The binder covers a patch of an Actinomycetota 8-oxo-dGTP diphosphatase where a loop bearing phenylalanine and proline leads into a short polar helix, near strands that offer arginines and nonpolar side chains. The binder is a 64-residue miniprotein that meets this surface with its first two helices and the loop between them. All complexes here are modeled, and all binding outcomes are predicted from them rather than measured.

Target sequence: MTGVVVGAAIIRAGRVLAQQRSFPSECAGRWEFPGGRVEPGESERAAVVRECHEELGVAVSPGRLIGGDLPLANGMVLRVYTASLDDPASEPAAVEHRAVRWVAASELDELPWLDADLALLPDLRALLS

Starting binder: MKKKLTKEEKIIEKAENAFYKYLTKKMGPALSEREFKDDLRDLLANDKDLPEEMRALIRKVIAQ

Backbone model:
């Protein structure tokens, strides 16, 4: 196994949090979920917590894996966990992304998602309904 | 705000996309620009066989 990248589907009040890429130019303006590479010695759930803190400034509690293993380049996989805000009143901030947005099920098809995240949309619709 | 890119800026933009694809394939996607630039700095430090023209492009991508 060459590596795992984790993502977080943070759910609040029937919406999932998405973030808009600022870079590179081919990805700029596309939407994705918070996340990143799992570090040595780190569990996948710990990586979700760390990445949400780093990218959004919020504390989360990871839930279940959705969508299974999503293939990435070079044998790596993306694994997306549901998550909830530890403090429901906290507001995620776009630390290094162009924007963040709480997205309802009816709005999922309106966003230009990155290709890797498109495969997750059916699971998100089921989750947000 | 509509942006018009110079020829050099278009070259740097294409290099950024190519380096991102290369590093994503090797290490997984960087989701922050700072992480991407750190990956590029690591590439400069660790790959002694990079042509100087390539090193110059990497430096320009880091600087933008």
């Amino acid at each position: 196994m060459t590596g795992v990248v984790v993502g977080a589907a943070i759910i609040r009040a029937g919406r999932v949090l998405a973030q808009q890429r600022s870079f590179p130019s081919e990805c700029a303006g596309r939407w994705e979920f918070p996340g990143g590479r799992v570090e040595p010695g780190e569990s996948e759930r710990a990586a979700v917590v760390r990445e949400c803190h780093e990218e959004l400034g919020v504390a989360v509690s990871p839930g279940r894996l959705i969508g299974g293993d999503l293939p990435l380049a070079n044998g790596m996989v993306l694994r997306v966990y549901t998550a909830s805000l530890d403090d429901p009143a906290s507001e995620p901030a776009a630390v290094e992304h162009r924007a963040v947005r709480w997205v309802a099920a009816s709005e999922l098809d309106e966003l230009p998602w990155l290709d890797a995240d498109l495969a997750l949309l059916p699971d998100l619709r089921a989750l947000l309904s | 705000m509509k942006k018009k890119l110079t020829k050099e800026e278009k070259i740097i933009e294409k290099a950024e996309n190519a380096f991102y694809k290369y590093l994503t394939k090797k290490m997984g996607p960087a989701l922050s620009e700072r992480e991407f630039k750190d990956d590029l700095r690591d590439l400069l430090a660790n790959d002694k066989d990079l042509p100087e023209e390539m090193r110059a492009l990497i430096r320009k991508v880091i600087a933008q």

Each mutant is made from, and compared with, the parent sequence, meaning the best design so far. Changes are always in the binder, and target residues are marked as such.

F36I, in helix 2, lowers predicted affinity. F36 rests against target F23, and the isoleucine mutant has no reliable placement, suggesting that contact between the aromatic rings matters.

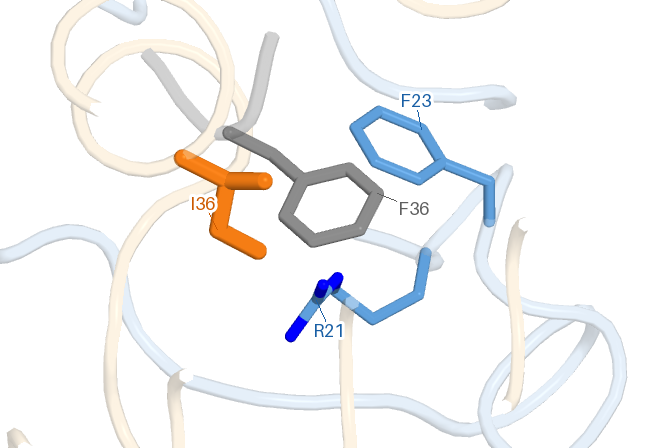
F36I is shown with the old side chain in gray, the new one in orange, and target R21 and F23 in blue. In every panel, a dashed line is a polar contact in that particular model; some don't hold up in repeat predictions, and the text doesn't count them.

With E16M, N17T and S32L, predicted affinity is much lower. In helix 1 of the parent sequence, E16 touches target P24 and N17 hydrogen-bonds to target S25 and E26, while S32 in the loop bonds to target E96. The mutant cannot be positioned with confidence, so lost hydrogen bonds are only a plausible cause.

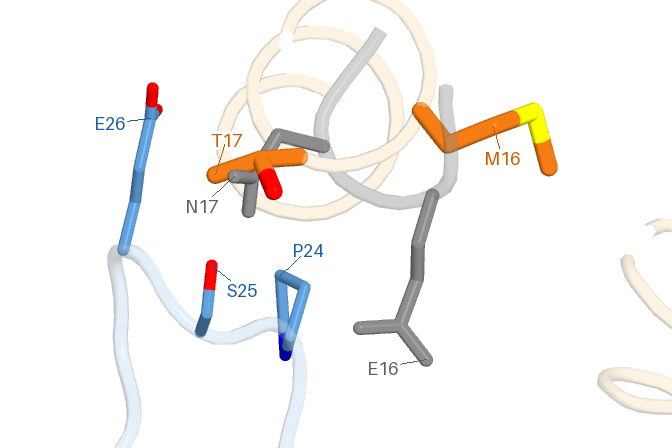
N17T and E16M are overlaid on the parent's pose, near target P24, S25 and E26.

Predicted affinity decreases with N17L, K21R and R34K. Before the changes, K21 forms a salt bridge with target E26, and R34 with target E96. The new contacts are uncertain, but both charges survive, which casts suspicion on leucine's inability to replace the side-chain hydrogen bonds of N17.

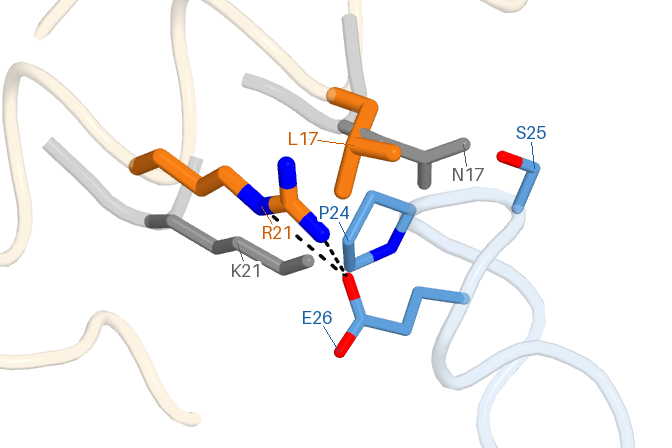
N17L and K21R appear with target P24, S25 and E26.

F36V makes predicted affinity much lower. No dependable complex emerges, but valine, like isoleucine, branches close to the backbone and is smaller still, so it probably covers target F23 even less well.

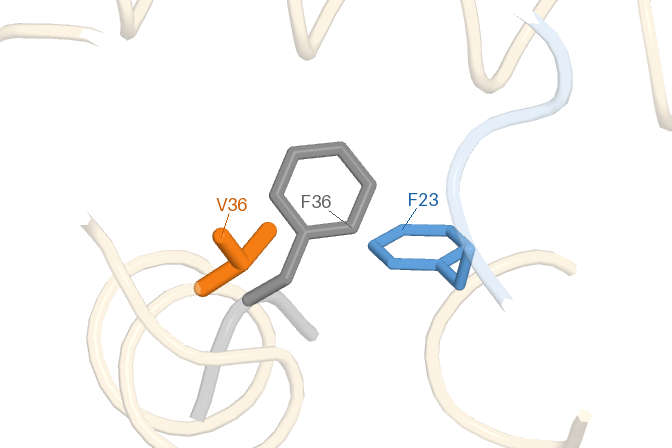
F36V is drawn beside target F23.

For N17W, predicted affinity is lower. Asparagine's small amide bonds to the side chain of target S25 and the backbone of target S25 and E26. Where tryptophan would sit is unclear, but its bulky ring is unlikely to reproduce that geometry.

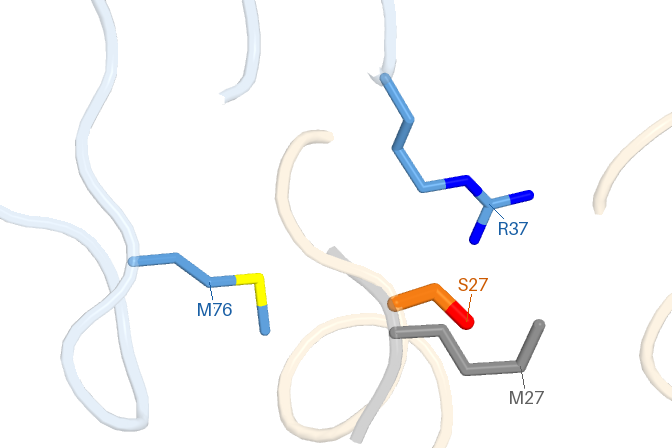
N17W is shown with target P24 through C27.

Together, M27S, E33K and R34E decrease predicted affinity sharply. M27, ending helix 1, lies against target R37, while E33 touches target F23 and R34 pairs with target E96. The mutant's binding mode is unresolved, though reversing the charge at 34 could turn attraction into repulsion.

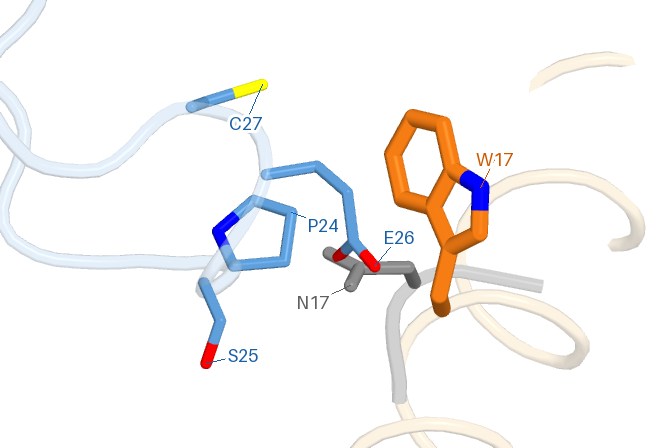
M27S is superimposed on the parent's pose, beside target R37 and M76.

The mutant carrying Y20S, K26R and L31E has much lower predicted affinity. In the parent sequence, Y20 covers target F23 and P24 and bonds to target R21, K26 grazes target N74, and L31 nestles against target E32 and G35. The new arrangement is uncertain, but removing a ring and placing an acid near another acid could both be costly.

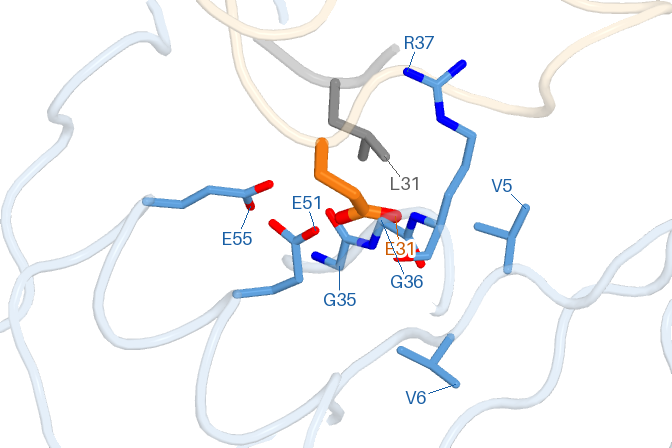
L31E is laid onto the parent's pose, among target residues including G35, R37, E51 and E55.

With K21R, M27S and D38E, predicted affinity increases. R21 keeps the salt bridge to target E26, S27 gives up methionine's contact with target R37 and just brushes target A73, and E38 marginally reaches target R37, whereas D38 had no steady partner. Elsewhere, E16 gains contact with target F23, P29 with target M76, and the L31 backbone with target R21, while Y20, K25 and G28 lose hydrogen bonds. The benefit may come from this resettling, and no single change can be credited. This mutant becomes the parent sequence.

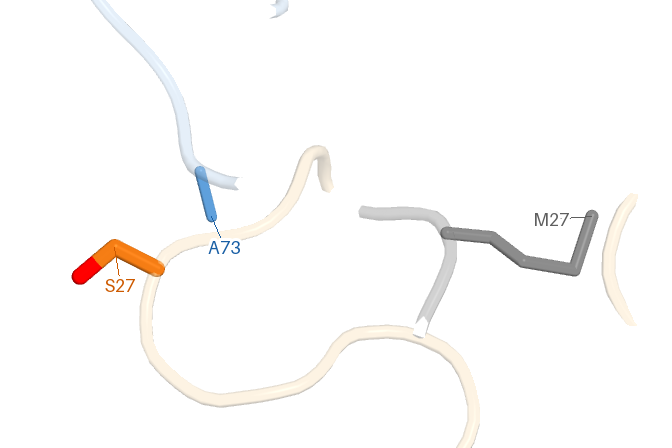
M27S appears near target A73, with the old binder laid onto the new pose.

G28I, A30E and L31F, all in the loop, give much lower predicted affinity. Beforehand, G28 skims target A73, A30 lightly touches target R21, E32 and L114, and the L31 backbone bonds to target R21. Larger side chains may crowd this region, although the mutant's model is too uncertain to show it.

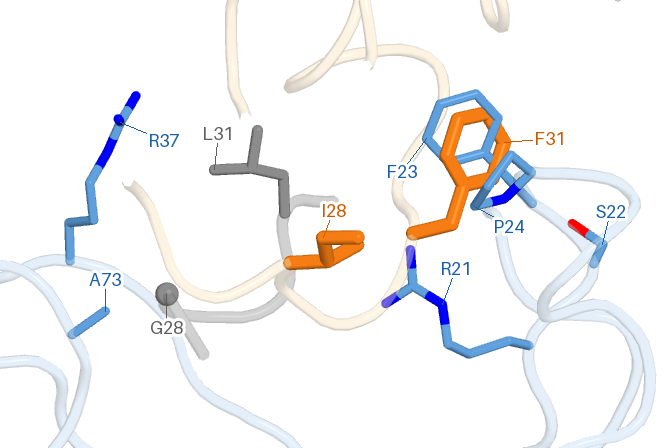
L31F and G28I are overlaid on the parent's pose, with target R21, F23, R37 and A73.

Predicted affinity decreases greatly with E13R, E16A and Y20F. Along helix 1, E13 bonds to target S25, E16 leans on target F23, and Y20 covers target F23 and P24. With no trustworthy placement for the mutant, the loss cannot be assigned to any one of these sites.

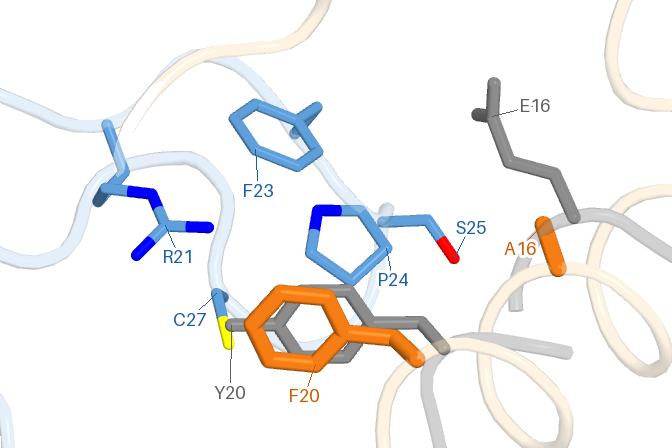
Y20F and E16A are shown with target R21, F23, P24, S25 and C27.

E35Y, in helix 2, leaves predicted affinity far lower. E35 sits near the like charge of target E51, but holds target R37 through packing, a salt bridge and a hydrogen bond to its backbone. Tyrosine's contacts are undetermined, and it may be too large for this polar niche.

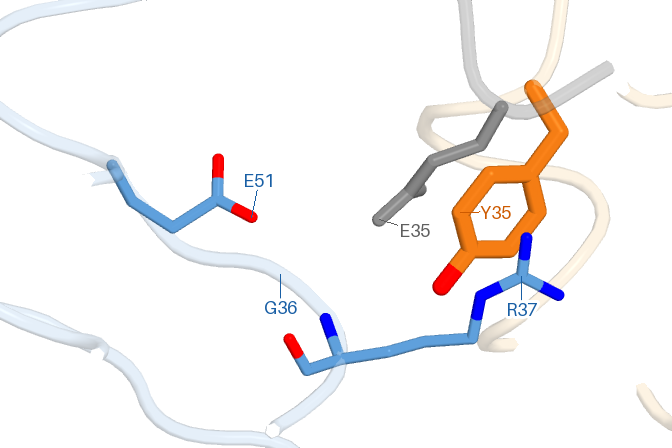
E35Y is superimposed on the parent's pose, near target G36, R37 and E51.

For E33K alone, predicted affinity is higher. Glutamate here touches target F23 but lies close to acidic target E96. Lysine packs against both, probably relieving repulsion, and E38 gains a salt bridge to target R37. K33 joins the parent sequence, showing that a change from a losing combination can help in another setting.

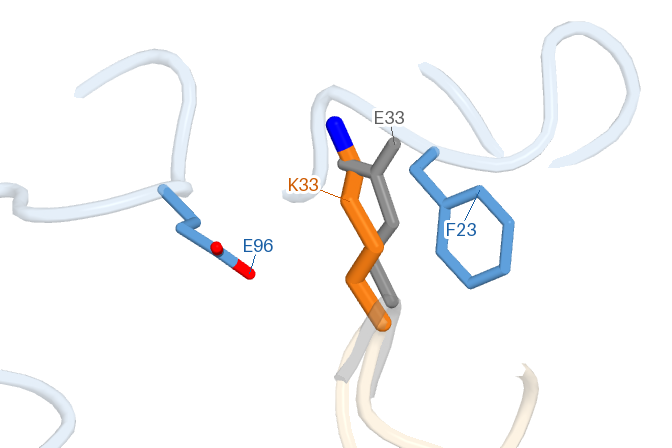
E33K is drawn with target F23 and E96.

D39H decreases predicted affinity. This helix 2 aspartate forms a salt bridge with target R37, whereas histidine, usually neutral, finds no lasting partner. K33 also loses its packing against target E96, and R34 its bridge to target E39, so the cost may spread along the helix.

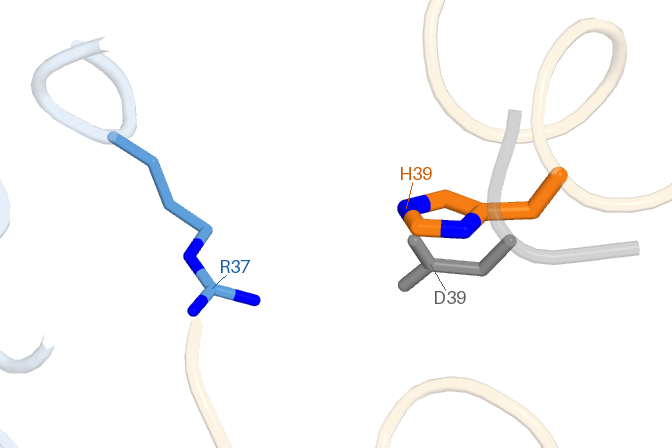
D39H appears beside target R37.

Combining E13D, Y20F and P29Y increases predicted affinity. The shorter D13 keeps a hydrogen bond to target S25, and F20 adds target C27 to its contacts with target F23 and P24. Y29 retains proline's packing against target V5, L72 and M76 and also reaches target R37. Meanwhile, the K26 backbone gains a bond to target N74, and E35 loses its salt bridge to target R37. Broader ring packing may explain the gain, but the changes are not tested separately. All three enter the parent sequence.

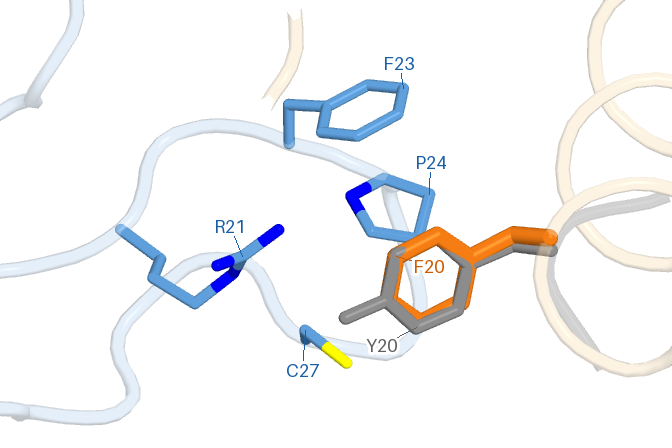
Y20F is shown with target R21, F23, P24 and C27.

Predicted affinity is much lower with F20L, R21A and G28A. These changes remove the ring lying on target F23, P24 and C27, the charge paired with target E26, and a flexible glycine whose backbone bonds to that of target A73. Any of them could matter, and the mutant settles into no convincing position.

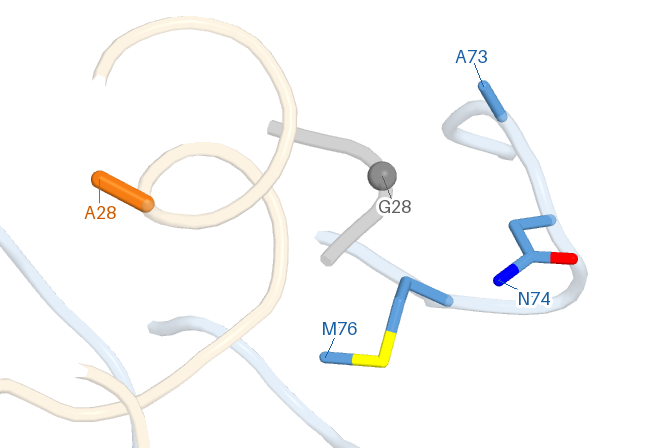
G28A is laid onto the parent's pose, near target A73, N74 and M76.

R34K leaves predicted affinity essentially unchanged. R34 now bridges to target E39, E51 and E54, while lysine keeps only the bridge to target E54, and both lie near positive target R50. The lost bridges carry no evident cost, so positive charge may be enough here. The parent sequence keeps arginine.

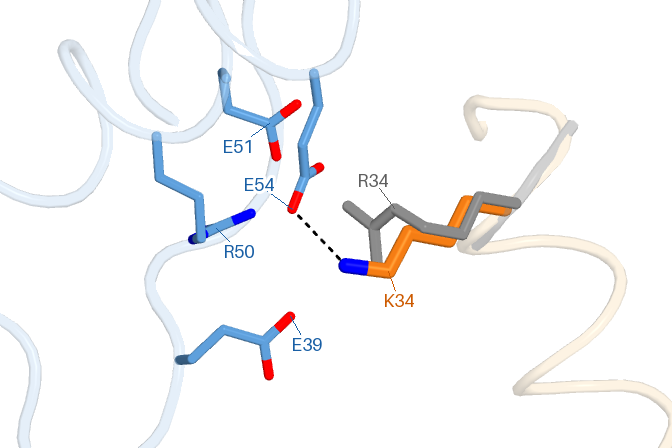
R34K is drawn among target E39, R50, E51 and E54.

N17K, F20D and E35Q bring a large decrease in predicted affinity. They replace the amide bonded to target S25 and E26, the ring against target F23 and P24, and the acid bonded to the backbone of target R37. The resulting contacts are unknown, but aspartate seems poorly suited to the nonpolar site at 20.

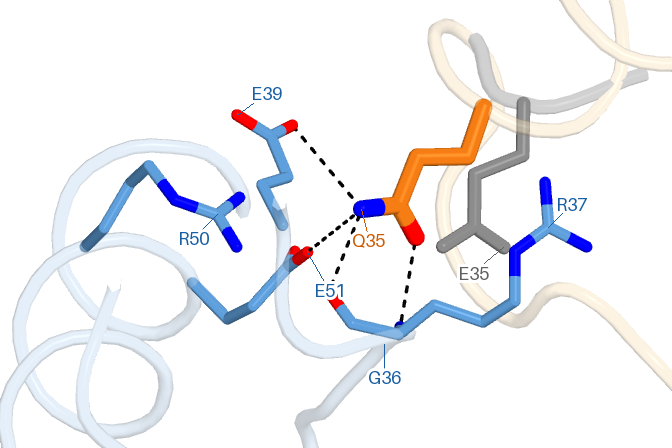
E35Q appears with target G36, R37, E39, R50 and E51.

With N17D, F20Y and S27N, predicted affinity is lower. D17 still bonds to target S25 but loses target E26, perhaps because aspartate lacks the amide's hydrogen-bond donor and repels that glutamate. Y20 trades contact with target C27 for a bond to target R21, and N27 bonds to target R37 where serine only grazed target M76. D13 also loses its bond to target S25, and the gains apparently fail to offset the losses.

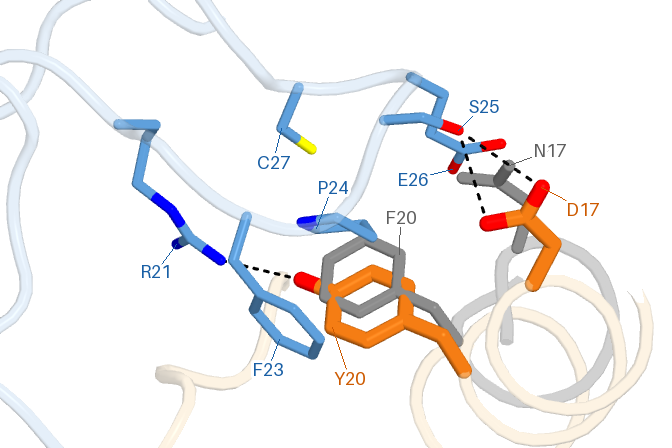
F20Y and N17D are shown with target R21 and F23 through C27.

The best design carries E13D, Y20F, K21R, M27S, P29Y, E33K and D38E, and its predicted affinity is much higher than that of the starting binder, with a confidently modeled interface.

Final binder: MKKKLTKEEKIIDKAENAFFRYLTKKSGYALSKREFKEDLRDLLANDKDLPEEMRALIRKVIAQ

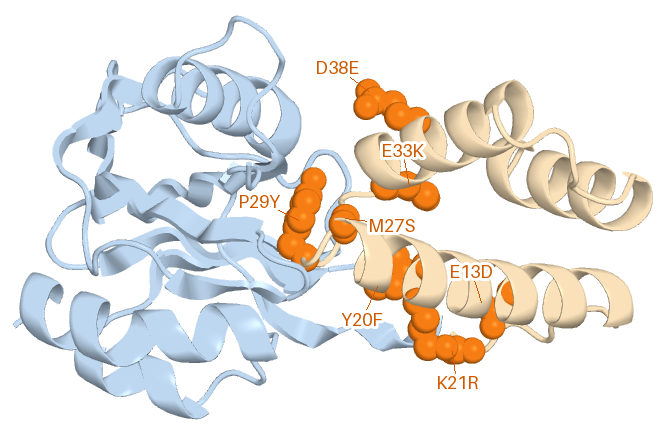
The final complex shows the target in pale blue and the binder in pale orange, with side chains that differ from the start as orange spheres.

The predictions favor a binder that meets target F23 with aromatic rings at 20 and 36. Along helix 1, they favor asparagine at 17 for target S25 and E26, flanked by a hydrogen-bonding acid at 13 and a positive residue at 21. In the loop, the preferred design has glycine at 28 and leucine at 31 making backbone hydrogen bonds, with tyrosine at 29 spread over target V5, R37, L72 and M76. Helix 2 does best with complementary charges: lysine at 33 near target E96, arginine or lysine at 34 near target E54, and acids at 35, 38 and 39 around target R37.

Single changes argue against branched aliphatic residues at 36, tryptophan at 17, tyrosine at 35 and histidine at 39. With less certainty, because the evidence comes from combined changes, the predictions also disfavor other replacements for N17, losing the ring at 20, making 34 acidic, and adding bulk or negative charge across loop positions 28, 30 and 31.